Target, the Peptidase M48 domain-containing protein from Fulvivirga: MSTARKISQAKYIEQEDLEQFANKKVIPEILRKEILTALSYYPMLKDTTITFAFKESFRKHFMQAQPVISTMFRRREEREYIILMNKYFEIEDERIFIDSMPVDVLVGWIGHELGHIVDYTHRGFFSLIKFGIGYLISKSFIIGAERVADTYAIHQGLAGHLIQTKNYILNHTHLPDRFKSKIRRLYMPPEEVMMLVEKAHK

Starting nanobody, numbered sequentially along its chain: EVQLVESGGGLVQPGGSLTLSCAASGFTFSTAILAWYRQAPGKKRELVAGVGLRGKTGYMDSVKGRFTISRDNAKNSVYLQMNSLRAEDTAVYYCAALVSTDDWEAYWGQGTLVTVSS

Predicted complex (target, then binder):
Amino acid sequence: MSTARKISQAKYIEQEDLEQFANKKVIPEILRKEILTALSYYPMLKDTTITFAFKESFRKHFMQAQPVISTMFRRREEREYIILMNKYFEIEDERIFIDSMPVDVLVGWIGHELGHIVDYTHRGFFSLIKFGIGYLISKSFIIGAERVADTYAIHQGLAGHLIQTKNYILNHTHLPDRFKSKIRRLYMPPEEVMMLVEKAHK
Amino acid sequence: EVQLVESGGGLVQPGGSLTLSCAASGFTFSTAILAWYRQAPGKKRELVAGVGLRGKTGYMDSVKGRFTISRDNAKNSVYLQMNSLRAEDTAVYYCAALVSTDDWEAYWGQGTLVTVSS
């Protein structure tokens, strides 16, 4: 077992007990276990309204957490969020369906998106506008935002899952080198995740 | 086609006032967040003010108390009232709209120049 798996090996909760994490969540039947497992790492999101939704058409991002625009004016604790997911990952002529991915990879990916939501809950209205537009137009802003999400996920105990997700993308799929280079450039590499976990243990 | 057209820029003395206007078309104005950005020479474009769907506003610290953003959904327009202008407020000002249907999208105007000079 890798160091990352040993450190991140949280006790899995029986499905019946996982339903305690469904408060104020709209969760599809597909991936329900993975979504509830990821939510179990985020007690601060217990009362946060989050919708998990699949789209039929290909989206630019495979998964994307975002504030629901109509609720951004509310008090921070009353805002609502959505995680938009593609049913499949398509490159050239090949499709990889989301429900065919390993559980730990999916928990890591969802956990990363929940890290974004934790970040959003700490931002005021002006800062959320800055984030939304900055994310659309700046590579350096994207790099910073993605590292913040990973950092929240690591602090919540998802380092091993994150490493599984990153390795799956980089090593276990037949993706173009250009896409893999983009992922390496924008997201925290697995080696850095391991360093942050070791620092936290001192 | 989405269009955002700014007007009202010009030359003004320090301590003076200007009102910028932005007329929008090609999207559902009432469901968008509207914002003003500015870009001074040699600097990155920065958020100045934003206004939400229900009228909540936000400002960068250096303009708080001097600038007021407002929207008029009947006229599909957003405004920036700029008072007590300073030399450091000199910039090209851009109207922006942030919309969300399935993804967040941002639309921009061409900009209007504001020069604050004695």

All structures and binding effects here are computed predictions, not experimental findings.

## Trial 1: L53W+D103W

How does L53W+D103W change affinity for the target?

Result: The prediction is lower affinity. In CDR2, W53 keeps leucine's contact with target S70 and adds I69 and F73. In CDR3, however, W103 gives up a salt bridge to target R59 and only grazes Q66, while binder I33 loses target F125. The losses may outweigh the added packing, and the starting design remains the parent sequence.

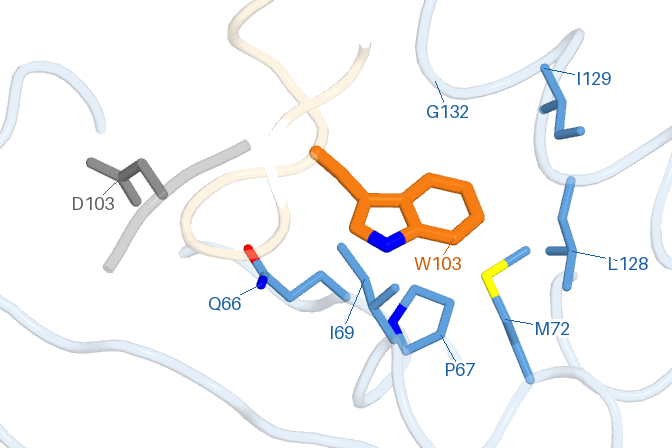
D103W near target Q66, P67 and I69, with the old binder overlaid on the new pose (old side chain gray, new orange, target blue). Dashes in these pictures mark polar contacts in a single prediction; a bond that most other predictions lack is treated as absent in the text.

## Trial 2: D102E

Does D102E improve or worsen binding?

Result: Neither; it looks neutral in the model. Binder D102 forms a salt bridge with target K55 and a backbone hydrogen bond to R59, whereas the longer glutamate only brushes R59, Q66 and L84. Those polar bonds seem dispensable here. The parent sequence stays.

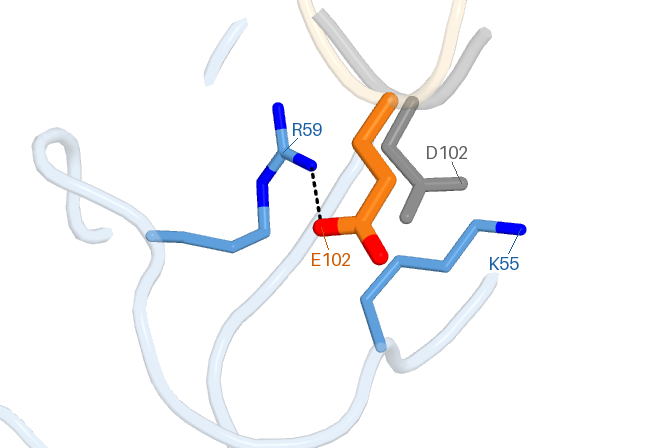
D102E beside target K55 and R59.

## Trial 3: K56N+Y59F

Does K56N+Y59F weaken the interaction?

Result: No, the interaction is predicted to tighten. In CDR2, N56 rests against target F73 and F125 as lysine did, and position 59 still skims target F126. The contacts do not explain the gain, though shedding a charge and a hydroxyl may suit this aromatic patch. Both replacements join the parent sequence.

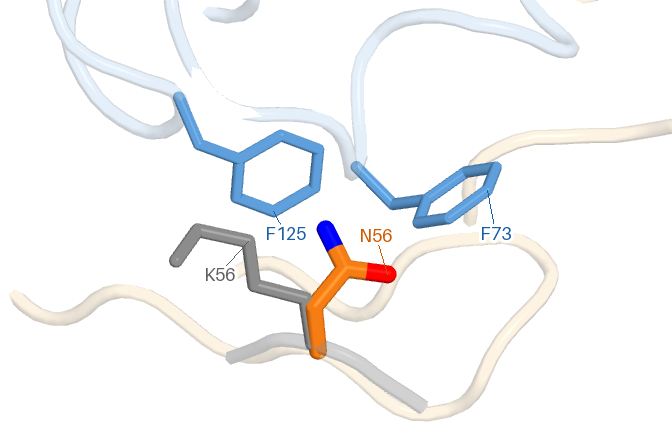
K56N beside target F73 and F125.

## Trial 4: R54I+V99K

Would R54I+V99K bind any differently from the parent sequence?

Result: Yes, far more weakly, by prediction. CDR2 position 54 still lies against target F73, and CDR3 position 99 still only grazes target I69. Placing a lysine charge near a hydrophobic surface could be costly, but the contacts single out neither replacement.

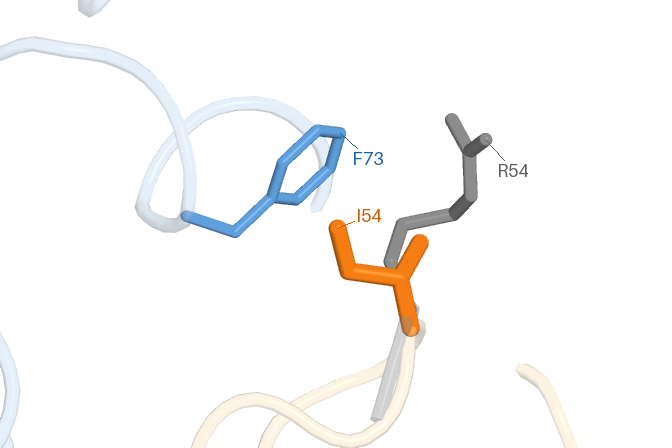
R54I beside target F73.

## Trial 5: V51Y+W104S

Imagine the parent sequence with only V51Y+W104S changed. How would its affinity compare?

Result: Expected affinity is much lower. In the parent sequence, CDR3's W104 nestles against target Q66, P67, I69, M72 and G132 and hydrogen-bonds to the P67 backbone, while CDR2's V51 hardly reaches target F125. Serine probably cannot fill the tryptophan's place, though the variant has no reliable pose to inspect.

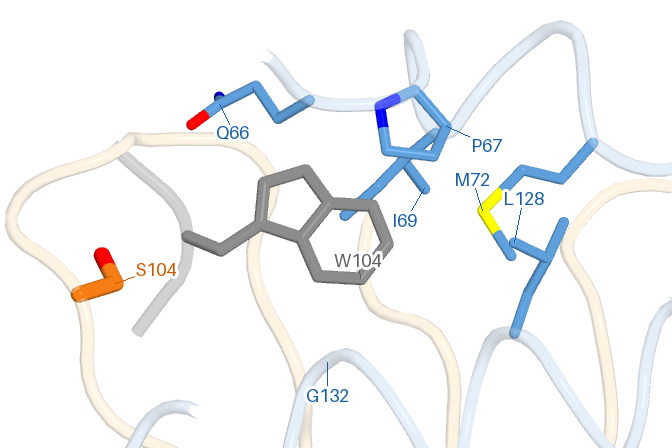
W104S overlaid on the earlier pose, among target Q66, P67, I69 and M72.

## Trial 6: F59Y+W104D

Before F59Y+W104D goes on an order sheet, does it hurt binding?

Result: Yes, predicted binding suffers badly, and the binder cannot be placed with confidence. F59Y restores a residue the starting design accommodates, so suspicion falls on W104D, which puts a small, charged group where a broad ring covered a largely nonpolar surface.

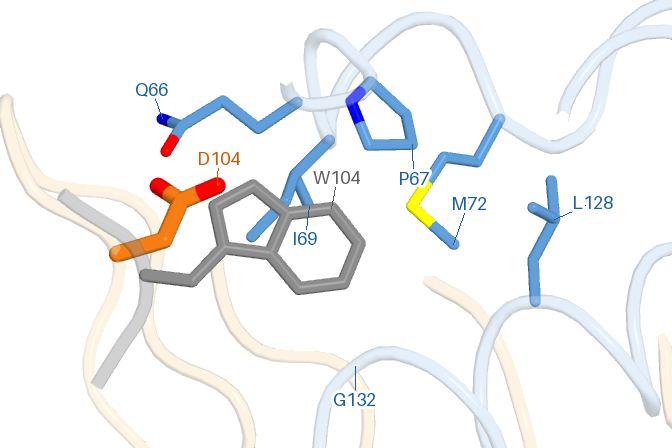
W104D with target Q66, P67, I69 and M72.

## Trial 7: V99W+D102F

What does V99W+D102F do to affinity?

Result: It is predicted to lower it sharply. Both CDR3 positions make only glancing contact in the parent sequence, V99 with target I69 and D102 with target S57, Q66 and L84. Two bulky rings might distort the loop, but without a trustworthy pose that remains a guess.

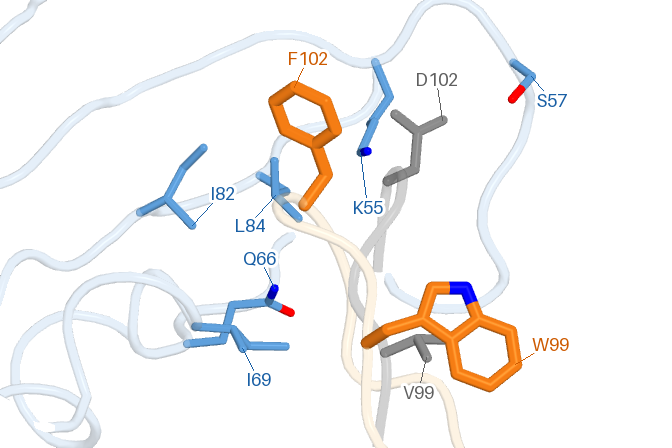
V99W and D102F with target S57, Q66, I69 and L84.

## Trial 8: R54K+W104S

Is binding better or worse with R54K+W104S?

Result: Much worse, according to the model. Binder K54 preserves arginine's positive charge and its contact with target F73. Binder S104 hydrogen-bonds to target Q66 but loses all of the tryptophan's packing and its bond to the P67 backbone, which looks like the likelier cause.

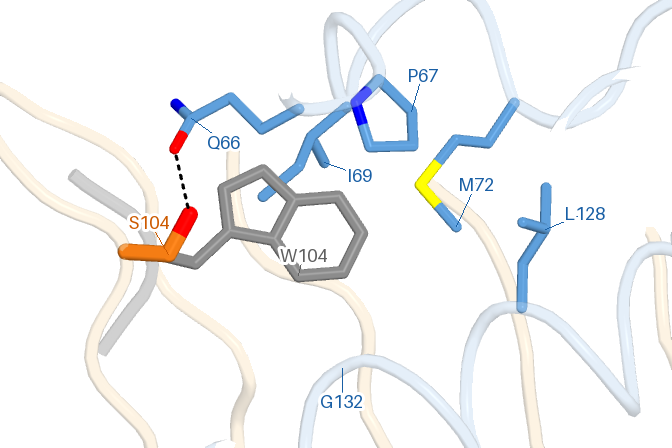
W104S near target Q66, P67, I69 and G132.

## Trial 9: R54K+D103P

Does R54K+D103P loosen the binder's hold?

Result: No, the modelled hold tightens. Binder K54 stays on target F73, while P103 trades salt bridges with target K55 and R59 for nonpolar contact with F58 and L84.

Nearby, binder L98 gains target G132, binder D102 gains target L84, and binder T101 forms a backbone hydrogen bond to target Q66. Binder L53 and W104 lose target I69 and M72, respectively. Proline may steady CDR3 in a better-fitting shape, though its effect is not isolated. Both replacements enter the parent sequence.

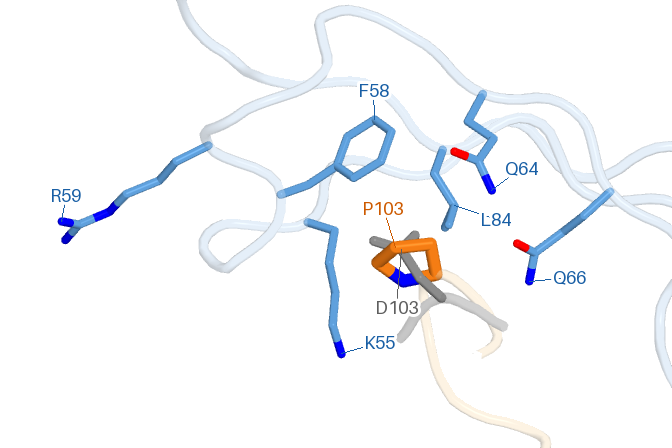
D103P among target K55, F58, R59 and L84.

## Trial 10: G58R+L98M

Would G58R+L98M alter how strongly the nanobody binds?

Result: Yes, computed binding is far weaker. CDR2's G58 scarcely meets target F125 and F126, whereas arginine leans on F73 and F125 and hydrogen-bonds to the F73 backbone. In CDR3, methionine shifts position 98 from target I69, G132 and I133 to M72 and I129.

Binder I33 gains target F73, but binder L47, K54 and N56 lose target K130, F73 and F125, respectively. The new side chains may be displacing a better arrangement.

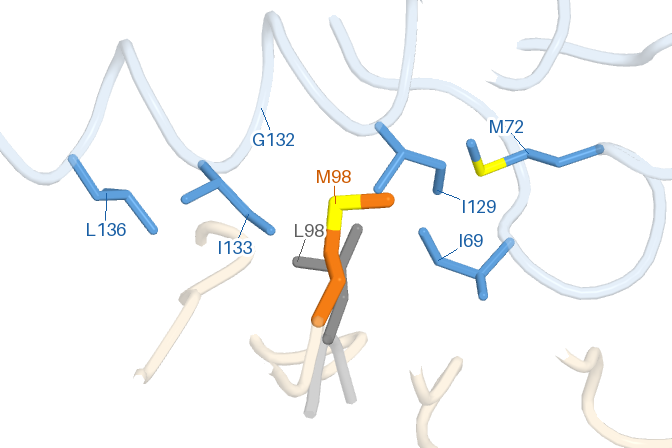
L98M among target I69, M72, I129, G132 and I133.

## Trial 11: N56R+D102G

Suppose a binder differs from the parent sequence only by N56R+D102G. How does its affinity compare?

Result: Predicted affinity is lower. Binder R56 keeps target F73 and F125 and adds a hydrogen bond to the F73 backbone. Binder G102 exchanges packing against target K55 and L84 for a backbone hydrogen bond to Q66.

Other hydrogen bonds shift, and binder L53 regains target I69, but binder I33 and L98 lose target F125 and G132, respectively. Extra hydrogen bonds apparently fail to offset the lost packing.

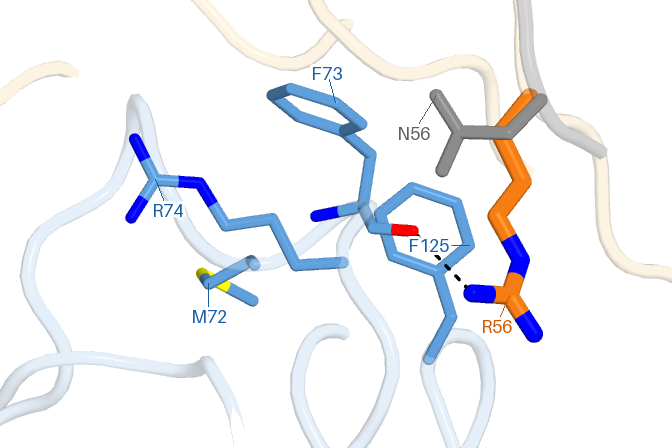
N56R near target F73 and F125.

## Trial 12: D102R+E105W

Before ordering D102R+E105W, should we expect it to hurt binding?

Result: Yes, modelled binding suffers greatly. Binder R102 leaves target K55 and L84 and merely brushes Q66, perhaps repelled by the lysine. Despite its size, CDR3's W105 only skims target L136, as glutamate did. Binder L98 and W104 also lose target G132 and I69, respectively, suggesting a disturbed loop.

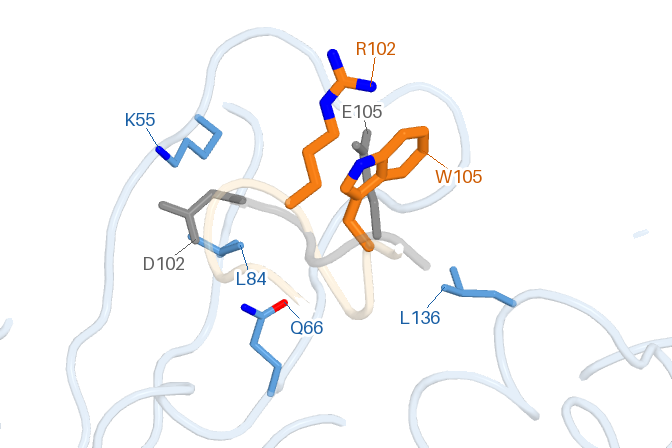
D102R and E105W with target K55, Q66, L84 and L136.

## Trial 13: A106D

How does A106D affect affinity?

Result: It probably raises it, the model says. CDR3's A106 touches target I133 and L136; aspartate keeps I133, lets go of L136 and hydrogen-bonds to the G134 backbone. Framework Y37 gains a hydrogen bond to the backbone of target I133, and binder A96 and L53 pick up target I133 and I69, respectively.

Securing this target loop plausibly outweighs binder N56 losing target F125 and binder T101 losing its bond to target Q66. A106D joins the parent sequence.

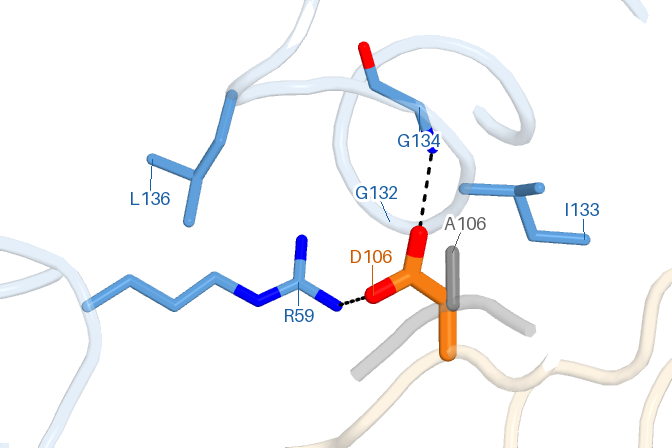
A106D beside target I133, G134 and L136.

## Trial 14: L98W+W104S

Does L98W+W104S help or harm binding?

Result: It harms predicted binding severely. In the parent sequence, L98 sits against target I69, G132 and I133, and W104 spans target Q66, P67, I69, F131 and G132. No dependable pose emerges for the variant, but a tryptophan at 98 apparently cannot stand in for the one removed.

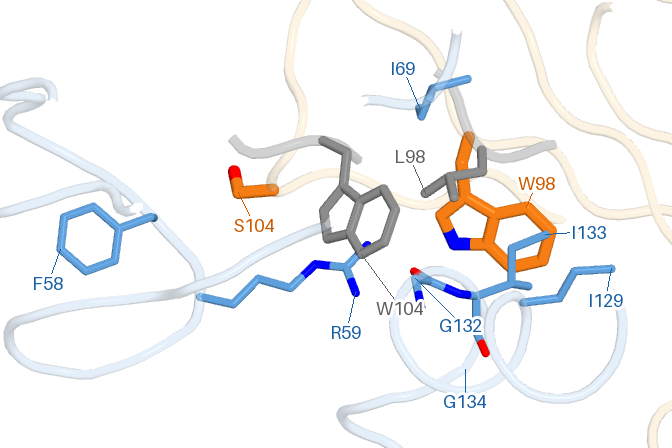
L98W and W104S overlaid on the earlier pose, near target I69, G132 and I133.

## Trial 15: T28S

Does T28S weaken the interaction?

Result: No, the computed interaction is essentially unaffected. Neither threonine nor serine at this CDR1 position makes lasting contact with the target, which likely explains it. The replacement is not kept.

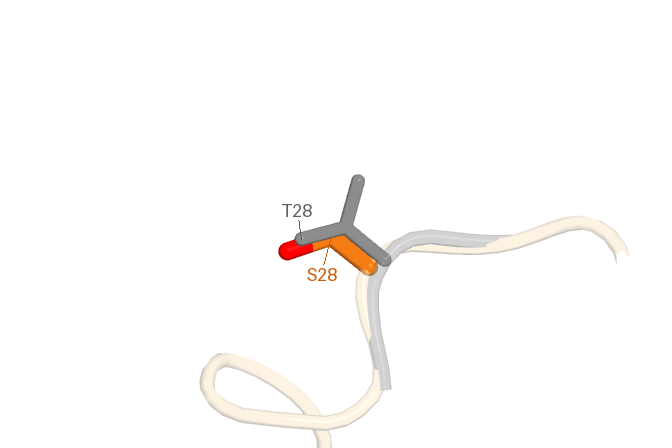
T28S, with no target residue close enough to draw.

## What the predictions favor

The best design carries R54K+K56N+Y59F+D103P+A106D. Its interface is confidently modelled, and it is predicted to bind far better than the starting nanobody.

Final sequence: EVQLVESGGGLVQPGGSLTLSCAASGFTFSTAILAWYRQAPGKKRELVAGVGLKGNTGFMDSVKGRFTISRDNAKNSVYLQMNSLRAEDTAVYYCAALVSTDPWEDYWGQGTLVTVSS

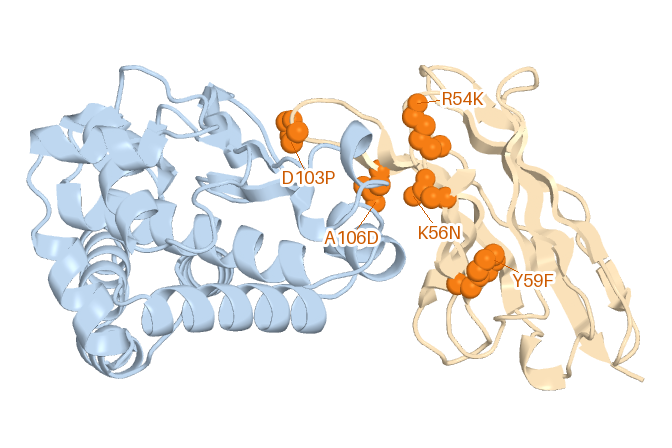
The final complex, with the target pale blue, the binder pale orange and the replaced side chains as orange spheres.

The predictions favor a mostly hydrophobic grip, with CDR3 at its heart. That means a tryptophan at 104 across target Q66, P67, I69 and G132, a leucine at 98 beside it, and a proline at 103 against target F58 and L84. Aspartate at 106, hydrogen-bonding to the target's G134 backbone, is the only improvement isolated to one replacement. An acidic residue appears comfortable at 102, even without a salt bridge.

In CDR2, the favored combination has L53 on target I69 and S70, K54 and neutral N56 on target F73, and phenylalanine at 59. Binder I33 and framework Y37, L47, M60 and W108 supply nonpolar and aromatic cover for target F125, F126, I129 and I133, though no trial varies them.

The predictions argue most consistently against a small polar residue at 104, since every pair that removes W104 fares far worse. More tentatively, because these replacements also come in pairs, they disfavor larger side chains at 98 and 99, arginine at 56 or 58, and glycine, phenylalanine or arginine at 102.